The starting design is a nanobody of 121 residues, modelled against a dynamin-type G domain-containing protein from flowering plants (Mesangiospermae). It sits on the target through its CDR2 and CDR3 loops and several framework residues.

Target sequence: MENLISLVNKLQRACTALGDHGEESALPTLWDSLPSIAVVGGQSSGKSSVLESVVGKDFLPRGSGIVTRRPLVLQLHRIDGDREYAEFMHVPRKRFTDFAMVRKEIADETDRQTGHGKGISSVPIHLSIFSPNVVNLTLIDLPGLTKVAVEGQPESIVQEIENMVRAFIEKPNCIILAVSPANQDLATSDAIKISREVDPKGERTFGVLTKIDLMDKGTDAVDVSSTIKC

Starting nanobody: QWQLVESGGGLVQAGGSLRLSCTASGFTVGDATMGWYRQTAGNEREWVALISSLGGTGYADSVKGRFTISRDNAKNTVYLQMNSLKPEDTAVYYCTAWVLSPETGRYEQYWGQGTPVTVSS

A model of the two together, with the target as the first chain:
């Protein structure tokens, strides 16, 4: 948690143009200025654990293979008080206070559009989380990059996922958070490779390294290697 | 500045067809997630259809097989073709867009003013 928050704070300072020595009291204002952060990673890269560490909740579906099968546009809203709840665009007027039910709804809505277990869709799920324990931030969780189709998936799914990820991260006003396992050579990281294709100067890309074998119960070991130019 | 303008609503007999149009200004529909929702009197607004920037489509179960969302990038317009209409499809239909703002870098959602559709039995 604190290491990922420190990464985002460095990201925020680097983007302010005049914030080479900004004060800590300016951080909440800088959060309000950040563009959307697209989280890119391969299958089993620890991408979901990184997202859950930013939120401070276990709310994402878990499983083997391609778990995220639709883009998730996640908007975090900091509020006063002690309330925590979530709202989906496709389920208006329902506040979800049980984050296990948020996890279930993400999985169910994914299945409603893609069928159980196998397909992907480029139609995003829009989710807002309201909490005093989050920062104001927009995160985009994308399907995990893969080199092979699993049983029951068309072989085209490899390229479909890549095309979908590229479409989100090629936008110049989007920050790329490229997640790779710490035990992987970065030269072979699909997340770094696709990020370099759309951001060859590294002006809006952050690298995050995860220790997958230490990522149980939401615990992360995060090493930051990044190049950001604003 | 960013606007969505719906057209094509009206009165139609059950079993008939209608095509709604939603023309965007200020942004390119091919760069956004576009969609249709509907609302009947006294009920919550419900999702009908979405089309992503990549052309992927999704439909509510109640309209699958009868409604088709499409877009024409040259006209900056999204369509909802509604076939085999039923009296239960009577509603105000709203166009919506989720657009990544180049100025803020955040997704912003825009709505049209709605176009009423009445399906008579």
């Amino acid at each position: 948690m604190e290491n990922l928050i420190s990464l985002v704070n460095k990201l925020q300072r680097a983007c302010t143009a005049l914030g080479d020595h900004g004060e800590e009291s300016a951080l909440p204002t800088l959060w309000d200025s950040l563009p959307s952060i697209a989280v890119v990673g391969g299958q089993s890269s620890g991408k979901s654990s990184v997202l859950e560490s930013v939120v401070g909740k276990d709310f994402l579906p878990r499983g083997s293979g391609i778990v995220t099968r639709r883009p998730l546009v996640l908007q975090l809203h900091r509020i006063d008080g002690d309330r925590e709840y979530a709202e989906f665009m496709h389920v208006p007027r329902k506040r979800f206070t049980d984050f296990a039910m948020v996890r279930k709804e993400i999985a169910d809505e994914t299945d409603r559009q893609t069928g159980h277990g196998k397909g992907i869709s480029s139609v995003p799920i829009h989710l807002s989380i309201f909490s005093p324990n989050v920062v104001n931030l927009t995160l985009i969780d994308l399907p995990g990059l893969t080199k092979v189709a699993v049983e029951g998936q068309p072989e085209s799914i490899v390229q479909e996922i890549e095309n979908m990820v590229r479409a989100f991260i090629e936008k110049p006003n989007c920050i790329i958070l490229a997640v790779s396992p710490a035990n992987q050579d970065l030269a072979t990281s699909d997340a770094i490779k696709i990020s370099r294709e759309v951001d060859p100067k590294g002006e809006r890309t952050f690298g995050v390294l995860t220790k997958i074998d230490l990522m149980d119960k939401g615990t992360d070991a995060v090493d930051v290697s990044s190049t950001i130019k604003c | 500045q960013w606007q969505l303008v719906e057209s094509g609503g009206g009165l139609v007999q059950a079993g008939g067809s209608l095509r709604l149009s939603c023309t965007a200004s200020g942004f390119t529909v091919g760069d956004a997630t576009m969609g249709w929702y509907r609302q009947t009197a006294g009920n919550e607004r419900e999702w009908v259809a979405l089309i992503s920037s990549l052309g992927g489509t999704g439909y509510a179960d109640s309209v699958k097989g009868r409604f088709t969302i499409s877009r024409d990038n040259a006209k900056n317009t999204v369509y909802l073709q509604m076939n085999s209409l039923k009296p239960e499809d009577t509603a105000v239909y709203y166009c919506t867009a989720w657009v990544l703002s180049p100025e803020t870098g955040r997704y912003e959602q825009y709505w049209g003013q709605g176009t009423p559709v009445t399906v008579s039995s």

Numbering runs sequentially along each chain, not by an antibody scheme. In CDR2, L50 and S52 lie against target V123, while L54 meets target S122, M164 and A167. In CDR3, W98 rests on target M89 and H126, L100 on target K171, and Y107 on target V73, I140 and F168. The framework reaches target M89, R93, R112 and Q113.

All structures and outcomes here come from computation, and none has been checked in the laboratory. Each trial modifies the current lead, which at first is the starting design.

## Trial 1: W98A/R106I

What happens when W98A/R106I trims two long CDR3 side chains?

Prediction: The modelled interaction gets weaker. Alanine removes the ring that covers target M89 and H126, and isoleucine cannot reproduce arginine's hydrogen bonds to the backbone of target W31 and D32. Either loss could matter, but the variant cannot be placed reliably, so its contacts are unknown.

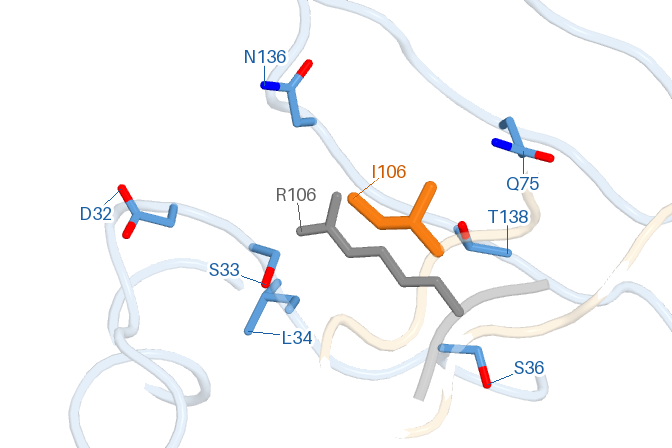
Binder R106I is shown with target D32, S33 and N136, with the old side chain gray, the new one orange and target residues blue. Only one of the repeated predictions is pictured each time, with dashes for its possible hydrogen bonds; the discussion ignores those that don't recur across predictions.

## Trial 2: A32G/W98I/L100Q

How does the nanobody respond to A32G/W98I/L100Q?

Prediction: It outperforms the start by a wide margin in silico and becomes the current lead. Binder I98 keeps contact with target M89 and H126 using a smaller side chain. Binder Q100 hydrogen-bonds to target S36 and K171, suggesting that an amide suits this polar spot better than leucine. Binder position 32 has no lasting contact before or after.

Nearby, binder Y107 gains contact with target H126 and T138, while binder G105 loses its bonds to target S36. No single change can claim the gain, and all three carry forward.

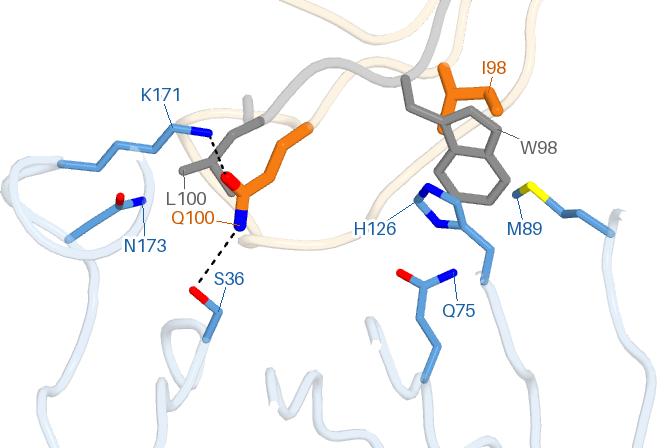
Binder W98I and L100Q appear with target S36, M89, H126 and K171.

## Trial 3: L54I/I98E

What follows from L54I/I98E, which reshapes one side chain and charges another?

Prediction: The modelled interaction becomes much weaker. Binder I54 keeps leucine's partners and adds target F168. Binder E98 still touches target M89 and H126, now hydrogen-bonding to the histidine. The cost of partly burying a charge beside methionine may outweigh that bond.

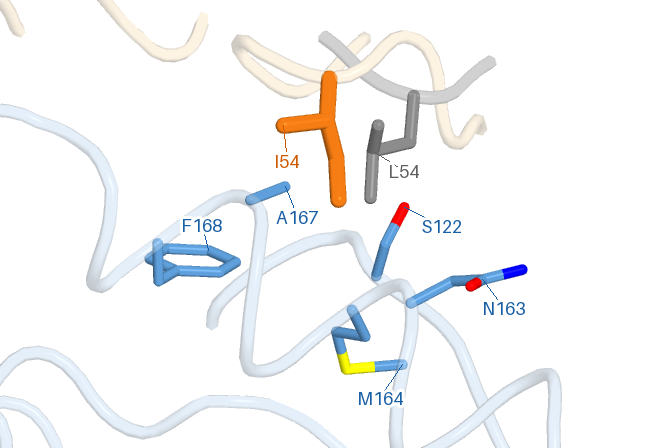
Binder L54I is drawn with target S122, M164, A167 and F168.

## Trial 4: L50I/Y59P

How does CDR2 take L50I/Y59P?

Prediction: This variant underperforms the current lead in silico. Binder I50 still rests on target V123, but P59 loses the backbone hydrogen bond to target Q113. Proline has no backbone NH and restricts the chain, which plausibly explains that loss. The salt bridge from binder E44 to target R93 also disappears.

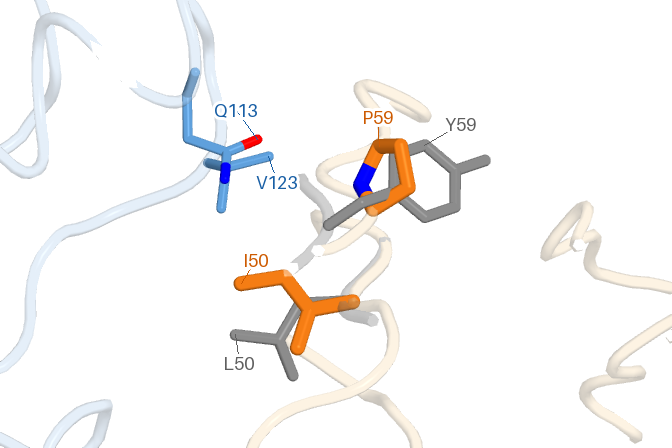
Binder L50I and Y59P are shown with target Q113 and V123.

## Trial 5: G30S/L54I

What if the change at position 54 is paired with one in CDR1, as G30S/L54I?

Prediction: The result is a weaker modelled interaction. Binder position 30 makes no consistent contact either way. Binder I54 keeps target S122 and M164 but loses A167, perhaps because isoleucine branches closer to the backbone than leucine. Binder R106 also loses its hydrogen bond to target T138.

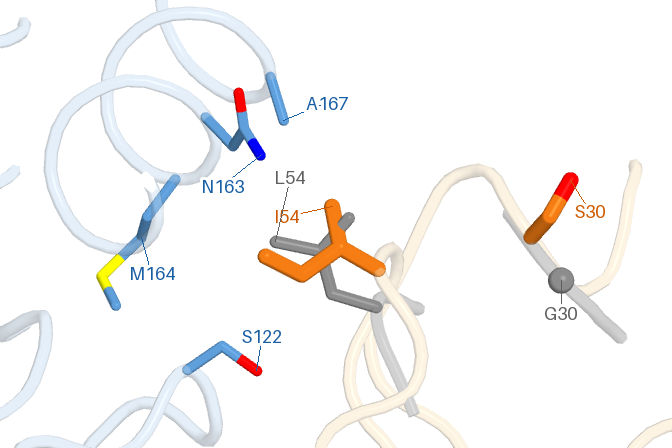
Binder L54I and G30S appear with target S122, M164 and A167.

## Trial 6: G58R/I98L

What is the effect of G58R/I98L, which adds a long, positive side chain to CDR2?

Prediction: The design underperforms badly in silico. Where glycine only grazed the surface, binder R58 forms a salt bridge with target E109 but also approaches the positive target residues R70 and R112. Repulsion and crowding may explain why binder L50 loses target V123 and binder S52 loses target S122. Meanwhile, binder L98 keeps target H126 but lets go of M89.

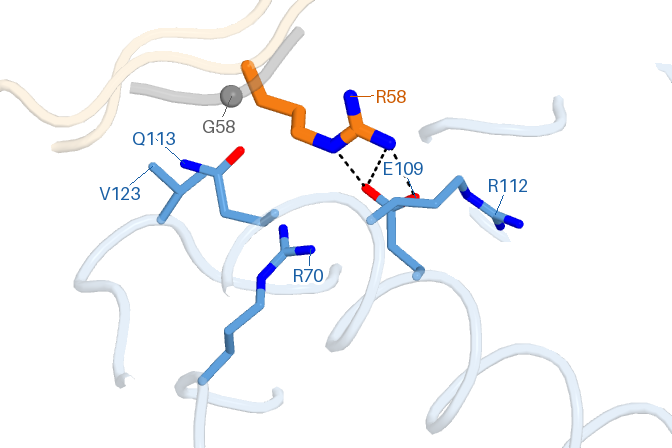
Binder G58R is drawn with target R70, E109, R112 and Q113.

## Trial 7: Y59E/T104M/G105Y

How does Y59E/T104M/G105Y play out across the two loops?

Prediction: The modelled interaction weakens sharply. Binder E59 loses the backbone bond to target Q113, and M104, like the threonine it replaces, hardly reaches the target. Binder Y105 lies against target S33, P35 and N173 but gives up glycine's backbone bond to target T138. Neighbouring R106 loses its bonds to target L76 and T138, suggesting that the added bulk displaces the loop.

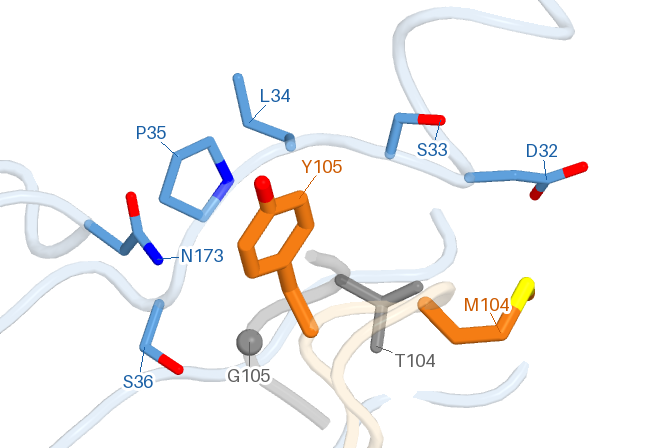
Binder G105Y and T104M are shown with target D32, S33, P35 and N173.

## Trial 8: Q100E/E103Y

What happens when Q100E/E103Y moves a negative charge along CDR3?

Prediction: The modelled interaction gets stronger, and both changes join the current lead. Binder E100 keeps the hydrogen bond to target S36 and turns the one with target K171 into a salt bridge. Binder position 103 only brushes the target, at N173 before and S33 after. Charge pairing is the likelier explanation, although neither change is tested alone.

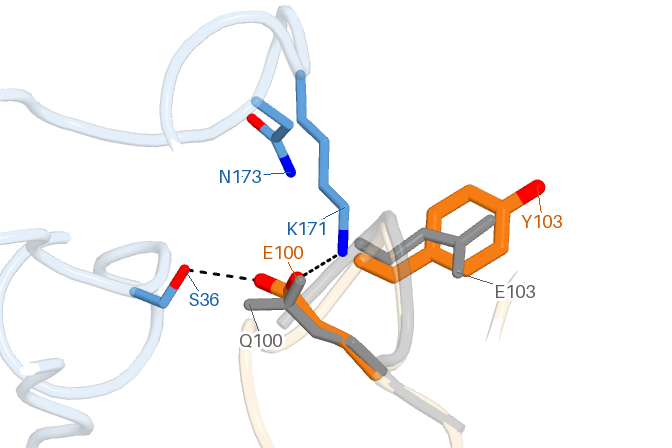
Binder Q100E and E103Y appear with target S36, K171 and N173.

## Trial 9: S52Y/E100T

How does S52Y/E100T fare, enlarging one side chain and shortening another?

Prediction: It greatly underperforms the current lead in silico. No dependable pose emerges, so only the old contacts offer clues. Tyrosine may be too large for serine's place against target S122 and V123, and threonine lacks the charge for a salt bridge with target K171.

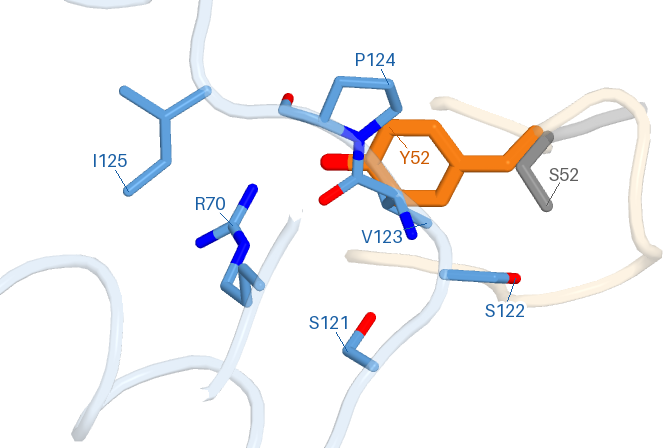
Binder S52Y, laid onto the earlier design's pose, is shown with target S122, V123 and P124.

## Trial 10: L54W/Y107H

What do the new rings of L54W/Y107H do?

Prediction: A much weaker modelled interaction results, and the nanobody's placement is uncertain. Tryptophan may overfill leucine's site at target M164 and A167. Histidine, smaller and more polar than tyrosine, may cover target V73 and I140 less well.

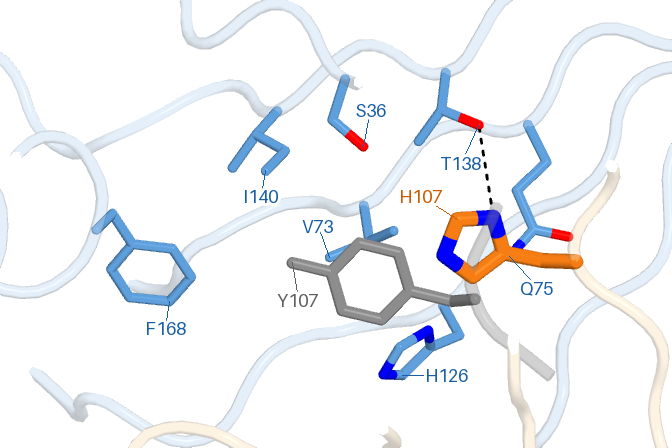
Binder Y107H is drawn with target V73, H126, T138 and I140.

## Trial 11: L54I/I98N

Where does L54I/I98N land, with a neutral amide at position 98?

Prediction: It underperforms heavily in silico. Both positions keep their partners, and binder N98 adds a hydrogen bond to target H126. However, binder E100 loses its salt bridge with target K171, and binder G105 and R106 lose their bonds to target T138. As in trial 3, a polar residue here may unsettle the rest of CDR3, though both variants also carry L54I.

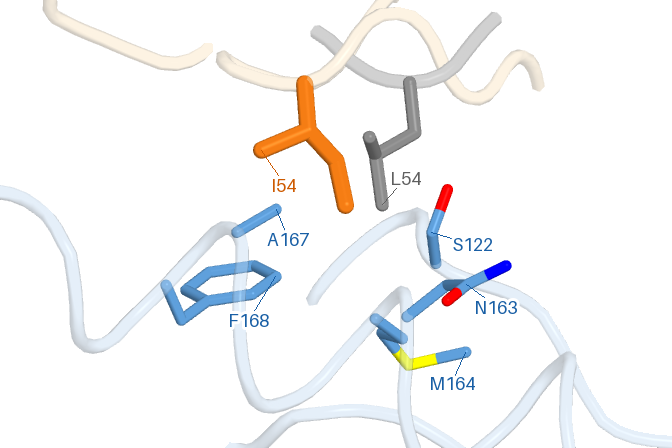
Binder L54I appears with target S122, N163, M164 and A167.

## Trial 12: L50I/L54I

What comes of L50I/L54I, which alters only side-chain branching?

Prediction: The modelled interaction weakens. Binder I50 retains target V123, while I54 loses target A167. Hydrogen bonds from binder Y37, Y59 and K64 to target M89, Q113 and R112, respectively, also vanish. Small differences in shape may therefore shift how the wider surface sits.

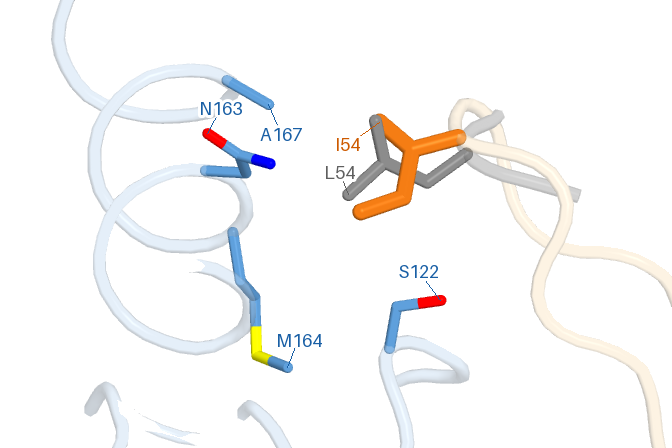
Binder L54I is shown with target S122, M164 and A167.

## Trial 13: G30S/V99L

How does G30S/V99L, a modest enlargement in both CDR1 and CDR3, compare?

Prediction: It outperforms the current lead in silico and takes its place. Neither position touches the target consistently before or after, so the contacts do not explain the gain. An effect on loop shape is possible but unproven.

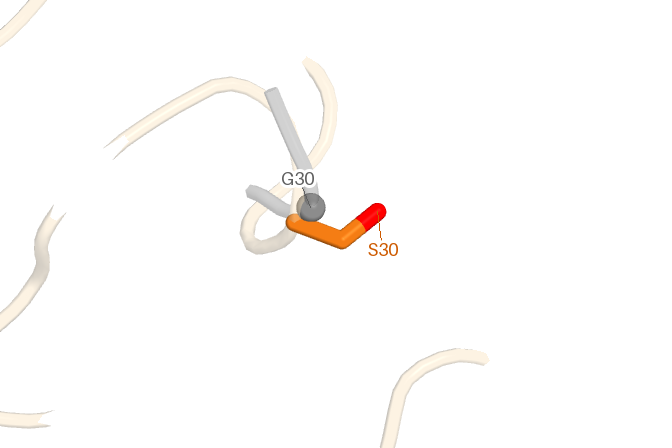
Binder G30S is shown with no target residue close enough to draw.

## Trial 14: S52D/Y107W

What happens with S52D/Y107W, which introduces an acid and a larger ring?

Prediction: The modelled interaction gets far weaker. Binder D52 keeps serine's contacts and adds a hydrogen bond to the backbone of target V123, but binder G56 loses its bond to target S122. Binder W107 retains target V73, Q75 and H126 while losing T138 and I140. Poorer ring fit or a partly buried charge could outweigh the new bonds, including those CDR3 gains to target S36 and H77.

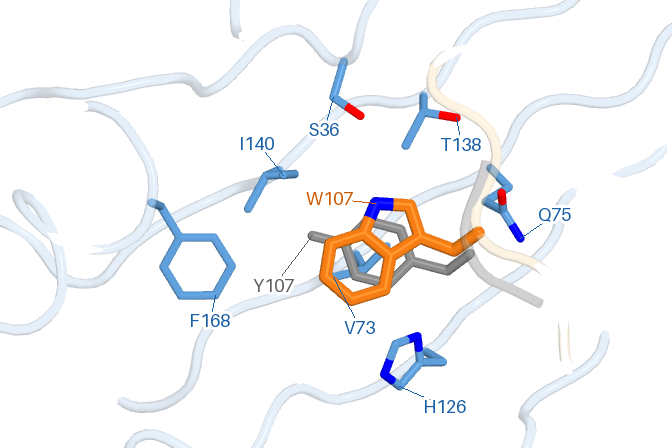
Binder Y107W is drawn with target V73, Q75, H126, T138 and I140.

## The resulting design

The best design overall comes from trial 13. It carries G30S/A32G/W98I/V99L/L100E/E103Y, far outperforms the start in silico, and has a confidently predicted interface.

Final nanobody: QWQLVESGGGLVQAGGSLRLSCTASGFTVSDGTMGWYRQTAGNEREWVALISSLGGTGYADSVKGRFTISRDNAKNTVYLQMNSLKPEDTAVYYCTAILESPYTGRYEQYWGQGTPVTVSS

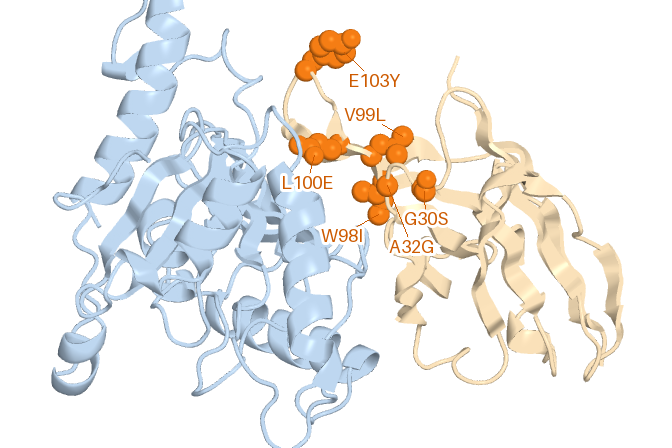
The whole final complex shows the target in pale blue and the binder in pale orange, with side chains that differ from the start as orange spheres.

## What this target wants from a binder

Every trial combines changes, so preferences at single positions are inferences. In CDR3, the predictions favor isoleucine at 98 against target M89 and H126, glutamate at 100 beside target S36 and K171, and tyrosine at 107 over target V73, T138 and I140. They also favor keeping binder G105 and R106, which hydrogen-bond to target T138.

In CDR2, they favor leucines at 50 and 54, facing target V123 and the M164–A167 patch respectively, and a small, neutral serine at 52 beside target S122. Binder Y59 and framework residues Y37, E44, W47 and K64 extend the modelled interface.

The predictions argue against polar residues at binder position 98, bulk at 52 or 105, isoleucine or tryptophan at 54, and a positive charge near target R70 and R112. They tend to favor changes that match the local chemistry while preserving neighbouring contacts, since several variants gain a hydrogen bond and still underperform in silico.